The target is a DUF1659 domain-containing protein from Bacillales.

Target sequence: MAQAVLTGSKLRLVFQVGMDEEGKPILKSKTFNNIKMESTTDQLFQAATAISSLTNGMLNNLERNDSSEILAE

Starting nanobody, numbered sequentially along the chain: QVQLVEYGGGSVQAGGYLRLSCVASGSISSFAAVGWYRQAPGKERELVASINRFYQIKYADSVKGRFTISRDNAKNTVYLQMNSLKPEDTAVYYCAAFASPYDNKAYWGQGTQVTVSS

Computed backbone of the complex, before any changes:
Amino acid sequence: MAQAVLTGSKLRLVFQVGMDEEGKPILKSKTFNNIKMESTTDQLFQAATAISSLTNGMLNNLERNDSSEILAE
Amino acid sequence: QVQLVEYGGGSVQAGGYLRLSCVASGSISSFAAVGWYRQAPGKERELVASINRFYQIKYADSVKGRFTISRDNAKNTVYLQMNSLKPEDTAVYYCAAFASPYDNKAYWGQGTQVTVSS
């Protein structure tokens, strides 16, 4: 039976940093590669909250992207 | 497709208070952010207060300590409590809702006039 093994994690923060002339949000993203794979969603949320407090932008989205290898059991 | 309607605008004397409401025709809990913007004659539209789906709040420096944004997801409503109003707060106030980055849609109300006389 095949198994999935987590091999990498990334955290992507998207901030609204302004508004264009049409009234749509201007978005900026920052990605942190090589996030510890054992990190919990609570830890990642706390980290994102801390980073948000250091910037004038408004956190628009927070994503965790995981990569896995598929192996035979 | 979400419609936003502002309530609570009007005229007050300096030092007074008003409370604005923005009622959405649908759920606001899924929007990336909802908030209040204002535009005075001859000026660009500016952020007043915004609250995101993580309940993080940003205020313009000119309103910090005087204005309070809040939301009630059960009523699909966003509030702006405006205290210690100044003539410089005179503007049309707009409610806005911004979708997730994957949708990048913005929804705006028609605006409500707030006038603060000295």

The structures and binding effects described here are model predictions, and experiments might show something different.

The first variant combines N104S and A106V in CDR3, and it scores far below the starting design. Originally, A106 rests against target K24, while N104 grazes target K24, P25 and L27. The variant has no reliably placed complex, so there are no new contacts to compare, and the starting design remains the incumbent.

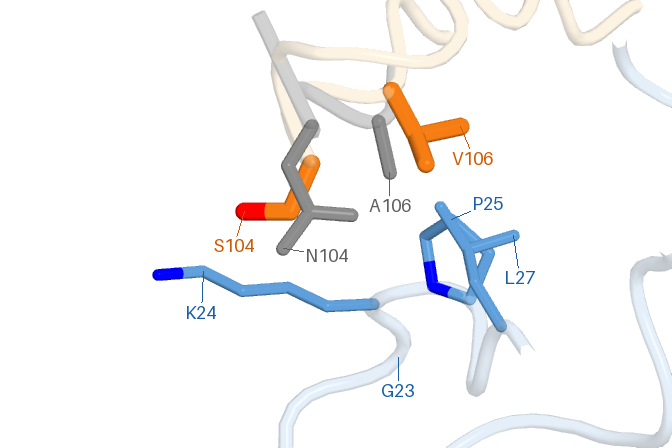
N104S and A106V near target G23, K24, P25 and L27, with old side chains in gray, new ones in orange and target residues in blue. Dashes in these pictures mark polar contacts in a single prediction; the text counts only contacts that most of the models share.

With S50M and F54Y in CDR2, computed binding goes up. S50 only brushed target M58, whereas the longer methionine packs against both M58 and Q16. Y54 keeps the phenylalanine's contacts with target F45 and L59, gives up the one with N61, and adds a hydrogen bond to the L62 backbone. Binder P101 also picks up target V14. Better nonpolar packing and the new hydroxyl could each contribute, and both edits are carried forward.

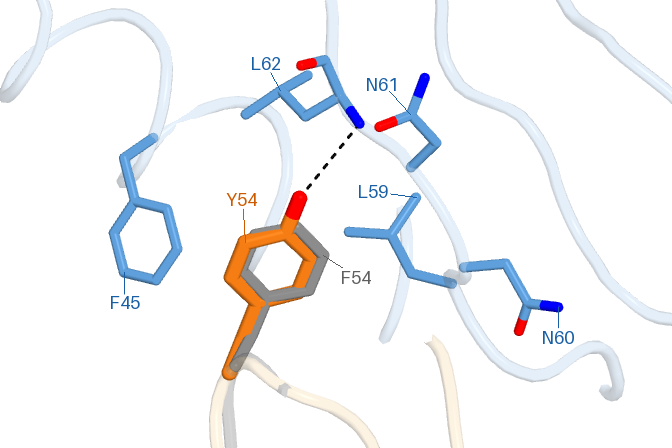
F54Y with target F45, L59, N60, N61 and L62.

I51R and R53Q, also in CDR2, are predicted to impair binding. Position 51 hardly touches target M58 with either side chain. Q53 turns a glancing contact into a hydrogen bond with the target N60 backbone, and binder Y54 gains packing on target N61 and L62. These gains do not explain the result, and the incumbent stands.

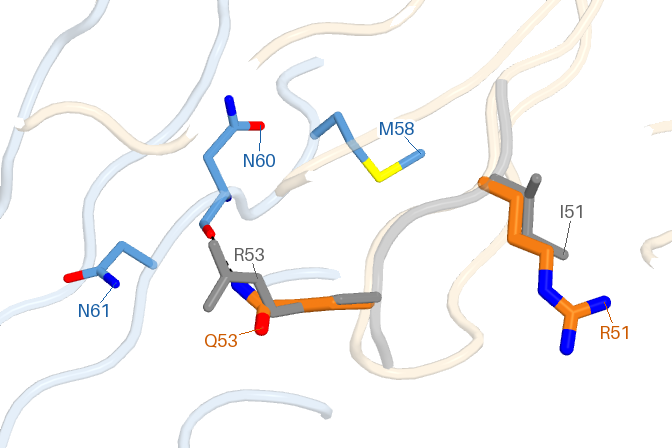
R53Q and I51R beside target M58, N60 and N61.

The variant carrying A33I in CDR1 and F98V in CDR3 scores above the incumbent. A33 barely reached target M58 and N60, but isoleucine packs against both and against Q16. The smaller V98 keeps target P25 and lets go of Q16, as does binder M50, so I33 seems to take over that part of the surface. Binder R45 loses its packing on target M19, and Y54 its bond to the target L62 backbone, yet the pair comes out ahead and is kept.

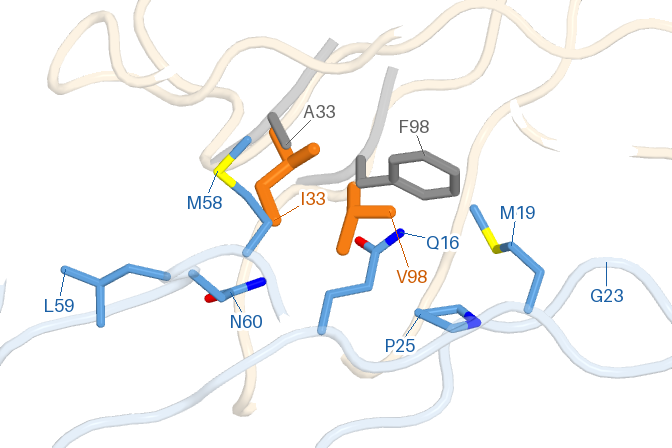
F98V and A33I with target Q16, M19, P25, M58 and N60.

Computed binding goes down sharply with M50A, Y54V and K58R in CDR2. A50 still touches target M58, but V54 holds only F45 and loses L59. K58 had bonded to the target T55 backbone and lain along N56, G57 and M58; arginine bonds to the target S52 and G57 backbones instead and keeps only the M58 packing. Binder Q56 also loses its bond to target T49. Shrinking two large side chains plausibly costs more than the new bonds return, and the edits are dropped.

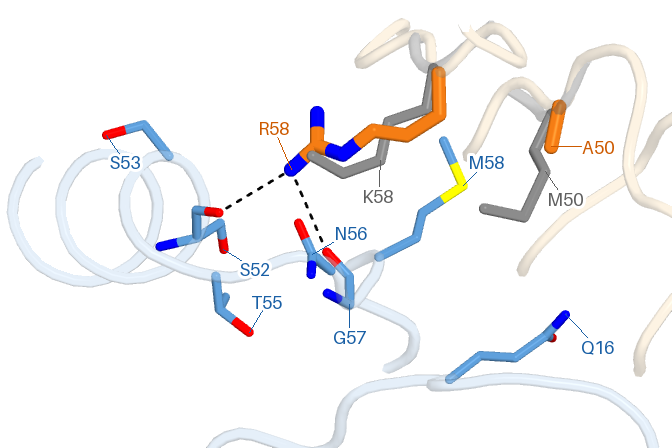
K58R and M50A near target Q16, S52, T55, N56, G57 and M58.

I51G in CDR2, with A99T and S100R in CDR3, is predicted to improve binding. A99 had no steady contact, while T99 bonds to target N60 through its own backbone. Positions 51 and 100 remain at the margin of the interface. Binder Y54 now packs on target N61 and L62 and recovers its bond to the L62 backbone, although binder Q56 and Y102 lose their bonds to target T49 and E63. The benefit may come from how the loops sit against the target strand, more than from the new side chains themselves. This variant becomes the incumbent.

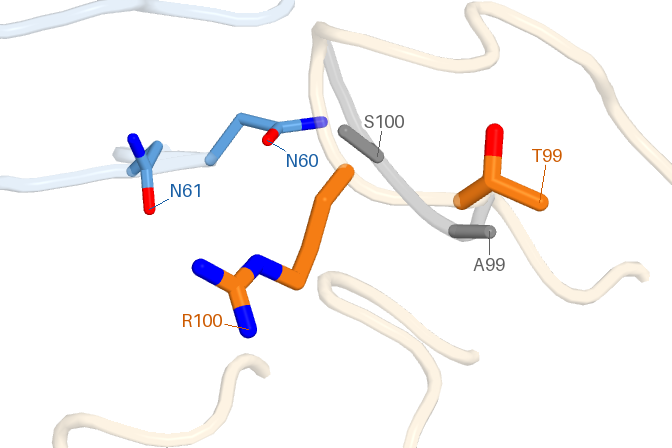
A99T and S100R beside target N60 and N61.

A32L in CDR1 and G51V in CDR2 together score below it. Alanine packed on target N60, which the larger leucine only skims, and V51 is as peripheral as the glycine was. Some contacts appear elsewhere, but binder Y37 loses its bond to target Q16, and Y54 loses both its packing on target N61 and its bond to the L62 backbone. Added bulk may shift the loops, and neither edit is retained.

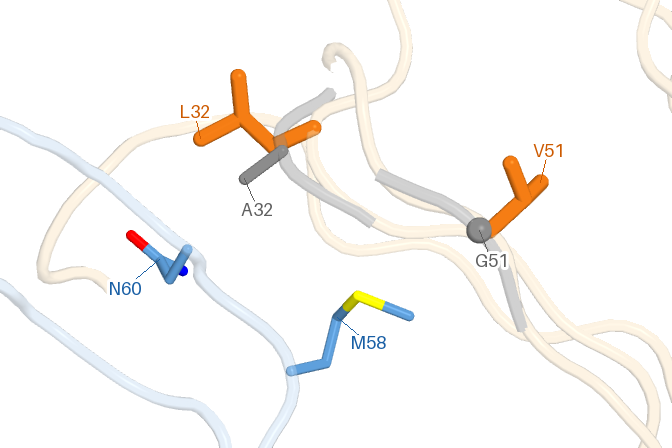
A32L and G51V near target M58 and N60.

The pairing of I33L in CDR1 with P101N in CDR3 is expected to hurt. L33 keeps target M58 and N60 but misses Q16. Proline packed on target V14, N60 and N61; asparagine keeps V14 and hydrogen bonds to the other two. Binder R45 also loses a bond to the target D20 backbone. Polar groups must shed water to bond, so the exchange may gain little while sacrificing proline's rigidity. The incumbent is unchanged.

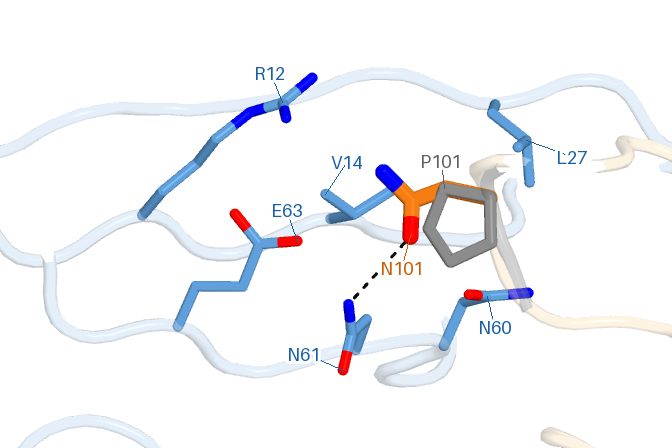
P101N among target R12, V14, L27, N60, N61 and E63.

N52S and Y54W in CDR2 are predicted to impair binding severely. The shorter serine stays against target M58 but lacks the asparagine's hydrogen bond to the L59 backbone. Tryptophan covers target F45 and L59, N60, N61 and L62, yet loses the tyrosine's bond to the L62 backbone. Binder Q56 picks up a bond to the target L59 backbone, but that and the broader ring apparently do not make up for the original pair of bonds. Both edits are discarded.

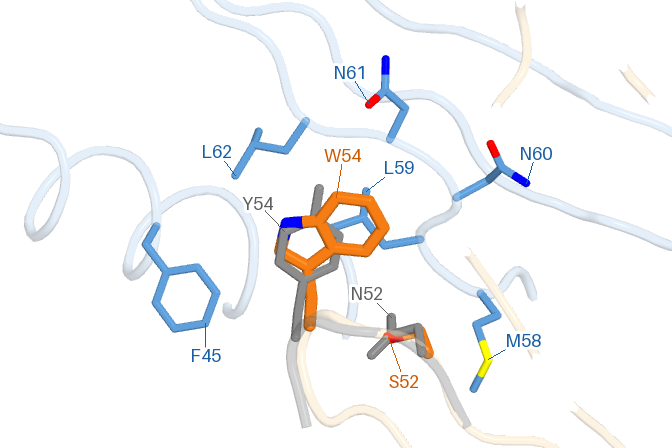
Y54W and N52S with target F45, M58, L59, N60, N61 and L62.

A variant with Q56N in CDR2 and P101W and A106I in CDR3 scores far below the incumbent. Position 56 makes only fleeting contacts before and after. W101 reaches out to target R12 and bonds to E63, and I106 packs on target M19 and P25 just as alanine did. Meanwhile the binder's framework loses its bonds from Y37 to target Q16, from R45 to the D20 backbone and from W108 to the G23 backbone. The larger side chains may push the framework away from this part of the target, and the incumbent stays.

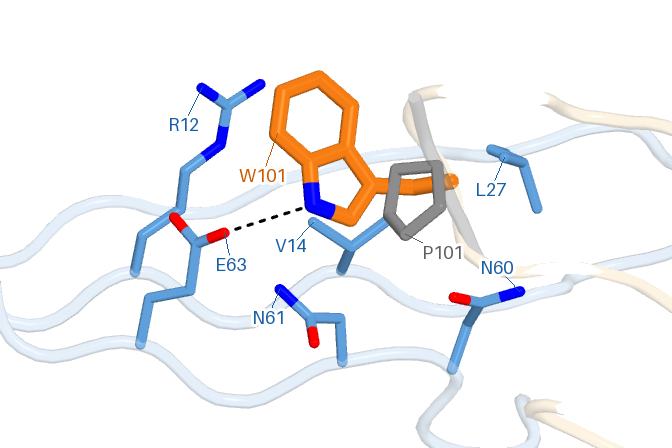
P101W among target R12, V14, L27, N60, N61 and E63.

Computed binding goes down with A32G in CDR1 and T99S in CDR3, each of which removes a methyl group. G32 no longer packs on target N60, while S99 preserves the backbone bond to it. Binder N104 loses target L27, and Y102 regains a bond to target E63. Lost packing and looser loops are plausible costs, and the variant is set aside.

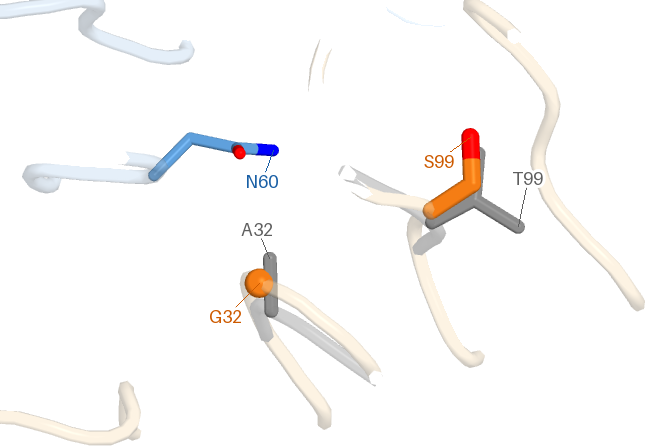
A32G and T99S beside target N60.

I33L, this time with I57W in CDR2, is predicted to impair binding. Leucine holds target Q16 and M58 but loses N60, and W57 has no more than the isoleucine's marginal contact with M58. Binder Y54 slips off target N61 and L62, and A106 off M19. Leucine again covers less than isoleucine, suggesting that the branch point matters, though W57 may share the blame. Neither edit is kept.

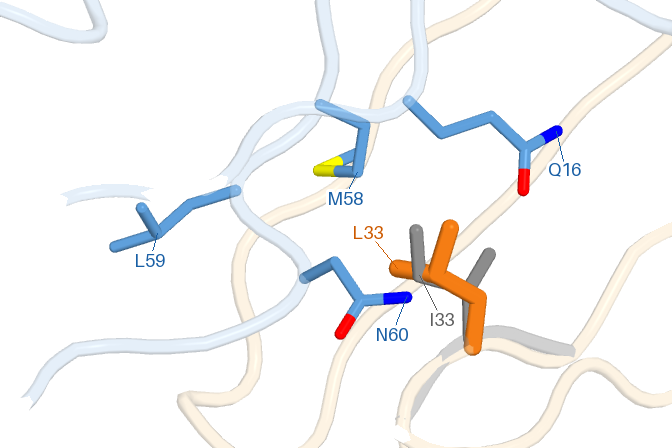
I33L with target Q16, M58, L59 and N60.

Combining I33L with K58Q in CDR2 and A106S in CDR3 is expected to hurt a great deal. L33 again misses target N60. Q58 bonds to the target N56 backbone, giving up the lysine's bond to T55 and its packing along the loop. S106 bonds to the target G23 backbone but loses M19, and the framework bonds from binder Y37, R45 and W108 all disappear. With losses spread so widely, no one edit can be singled out, and the incumbent holds.

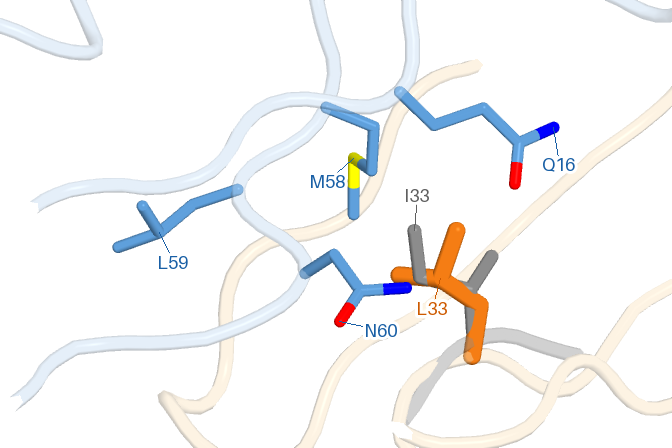
I33L near target Q16, M58, L59 and N60.

M50N in CDR2, with R100Y and K105I in CDR3, sends computed binding steeply down. N50 still contacts target M58, though it is a polar partner for a methionine, and position 105 still only grazes target P25. Y100 makes far more contact than arginine did, bonding to target R12 and packing on V14, L27, N60 and N61. However, binder T99 loses its bond to target N60, P101 loses V14, and Y54 loses L62. The ring may be displacing its neighbours, and the edits go no further.

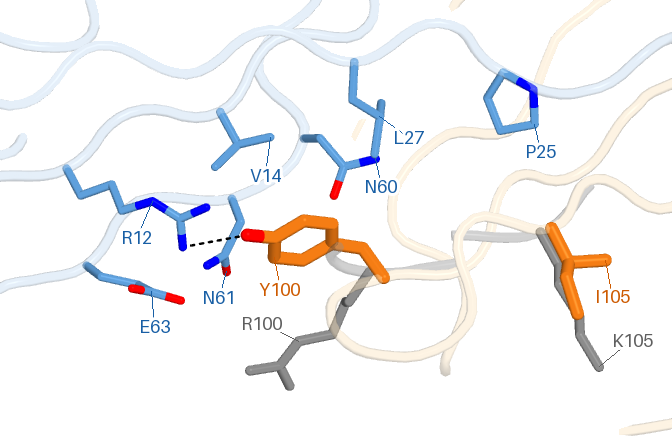
R100Y and K105I with target R12, V14, P25, L27, N60 and N61.

The variant with I33W in CDR1 and N52S and Y54R in CDR2 scores far below the incumbent, which is retained. The original residues together grip target Q16, F45 and the strand from M58 to L62. No dependable pose emerges for their replacements, so crowding at 33, a shortened side chain at 52 and a charge in place of the ring at 54 are only possible explanations.

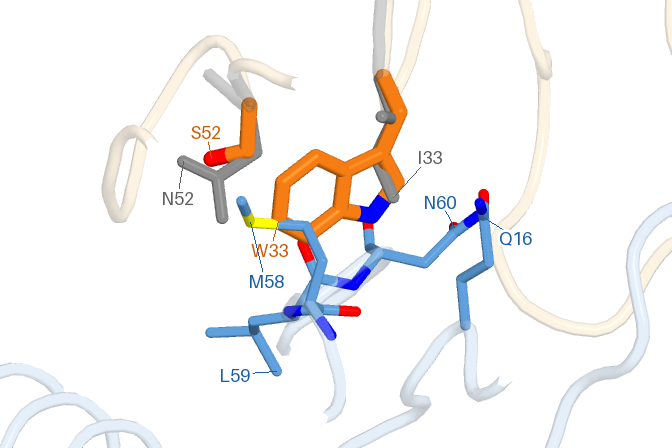
I33W and N52S, with the variant laid onto the earlier design's pose, near target Q16, M58, L59 and N60.

Y54F in CDR2 and T99P in CDR3 are predicted to impair binding. Phenylalanine keeps all of the tyrosine's packing partners, but without a hydroxyl it cannot bond to the target L62 backbone. P99 retains the backbone bond to target N60, while binder P101 loses its packing on that residue and N104 loses target L27. The result fits a useful hydroxyl at 54, although the proline may also reshape CDR3. Y54 and T99 stay.

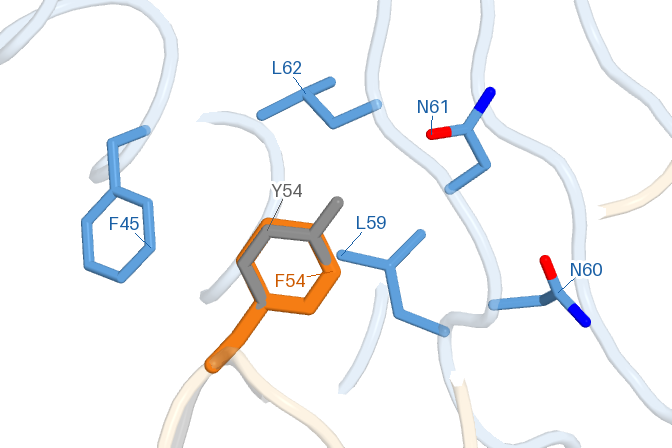
Y54F with target F45, L59, N60, N61 and L62.

With N52G and Q56L in CDR2, computed binding goes down. Leucine packs on target M58 and L59, which glutamine only brushed, but glycine gives up the bond to the L59 backbone and most of the contact with M58. The asparagine's interactions seem to be worth more than the added nonpolar contact, so the pair is dropped.

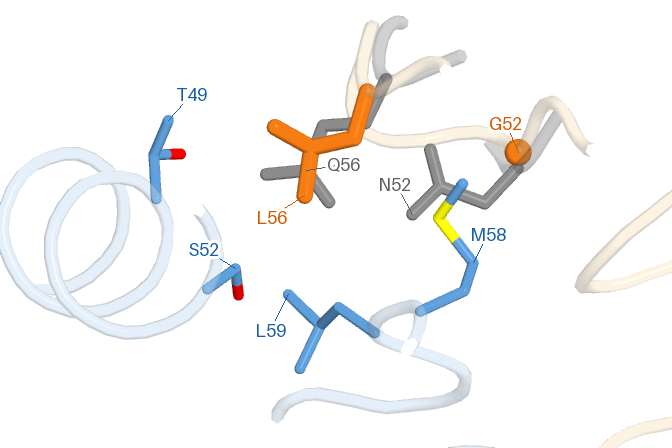
Q56L and N52G near target T49, S52, M58 and L59.

N52L in CDR2 plus A106V in CDR3 scores far below the incumbent, and the nanobody adopts a different pose. Leucine is close to asparagine in size but has no amide to bond with the target L59 backbone; it leaves M58 as well and ends up faintly touching target V17 and N56. V106 still packs on target M19 and P25. Losing the anchor at 52 may contribute to the rearrangement, and neither edit is adopted.

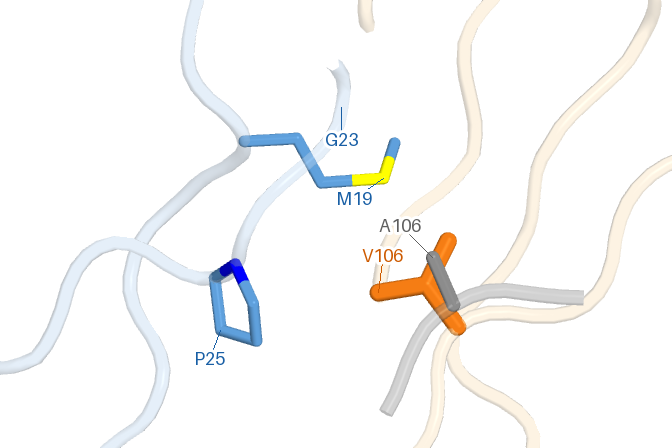
A106V near target M19, G23 and P25, with the old binder laid onto the new pose.

G51M in CDR2 and A106G in CDR3 are expected to hurt. M51 adds no real contact, and glycine loses the alanine's packing on target M19 and P25. Binder Q56 regains its bond to target T49, but R45 loses the target D20 backbone and Y54 loses packing on target N61 and L62. The methyl at 106 probably fills useful space, and the incumbent stands.

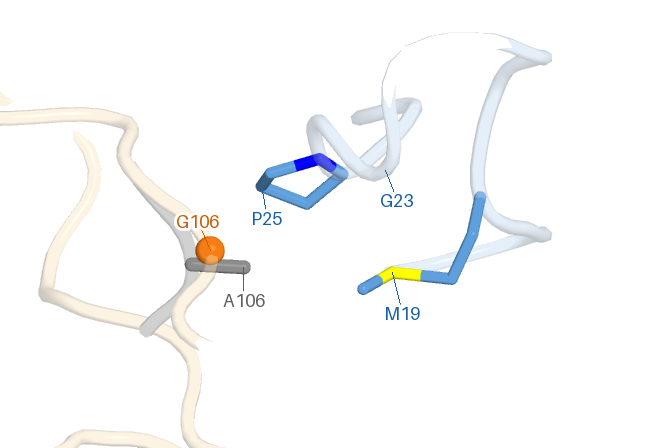
A106G beside target M19, G23 and P25.

The best design overall is therefore the one carrying A33I, S50M, I51G, F54Y, F98V, A99T and S100R. It scores far above the starting nanobody, and its interface is predicted with confidence.

Final sequence: QVQLVEYGGGSVQAGGYLRLSCVASGSISSFAIVGWYRQAPGKERELVAMGNRYYQIKYADSVKGRFTISRDNAKNTVYLQMNSLKPEDTAVYYCAAVTRPYDNKAYWGQGTQVTVSS

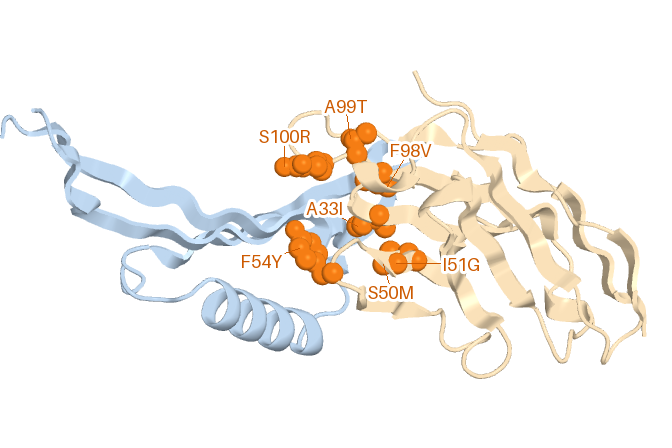
The whole final complex, with the target in pale blue, the binder in pale orange and the side chains that differ from the start as orange spheres.

The predictions favor a binder that covers the target strand from M58 to L62 with close packing and hydrogen bonds to its backbone. Since the edits came in groups, the preference at each position is an inference. On the binder, the favored residues are isoleucine at 33, spanning target Q16, M58 and N60; methionine at 50, against M58; asparagine at 52, bonding to the L59 backbone; and tyrosine at 54, with its ring on F45 and L59 and a bond to the L62 backbone. Lysine at 58 follows the adjoining target loop from T55, while binder A32, T99 and P101 gather around target N60.

A second patch, from target Q16 to P25, is held by framework residues Y37, R45 and W108, together with a compact valine at 98 and alanine at 106. Every variant that replaces N52 or A106 scores below its incumbent, as does every one that replaces I33, Y54 or K58, or enlarges G51. The predictions also argue against large rings at 100 and 101, and more generally against gaining new contacts at the expense of the packing and backbone bonds that hold these two patches.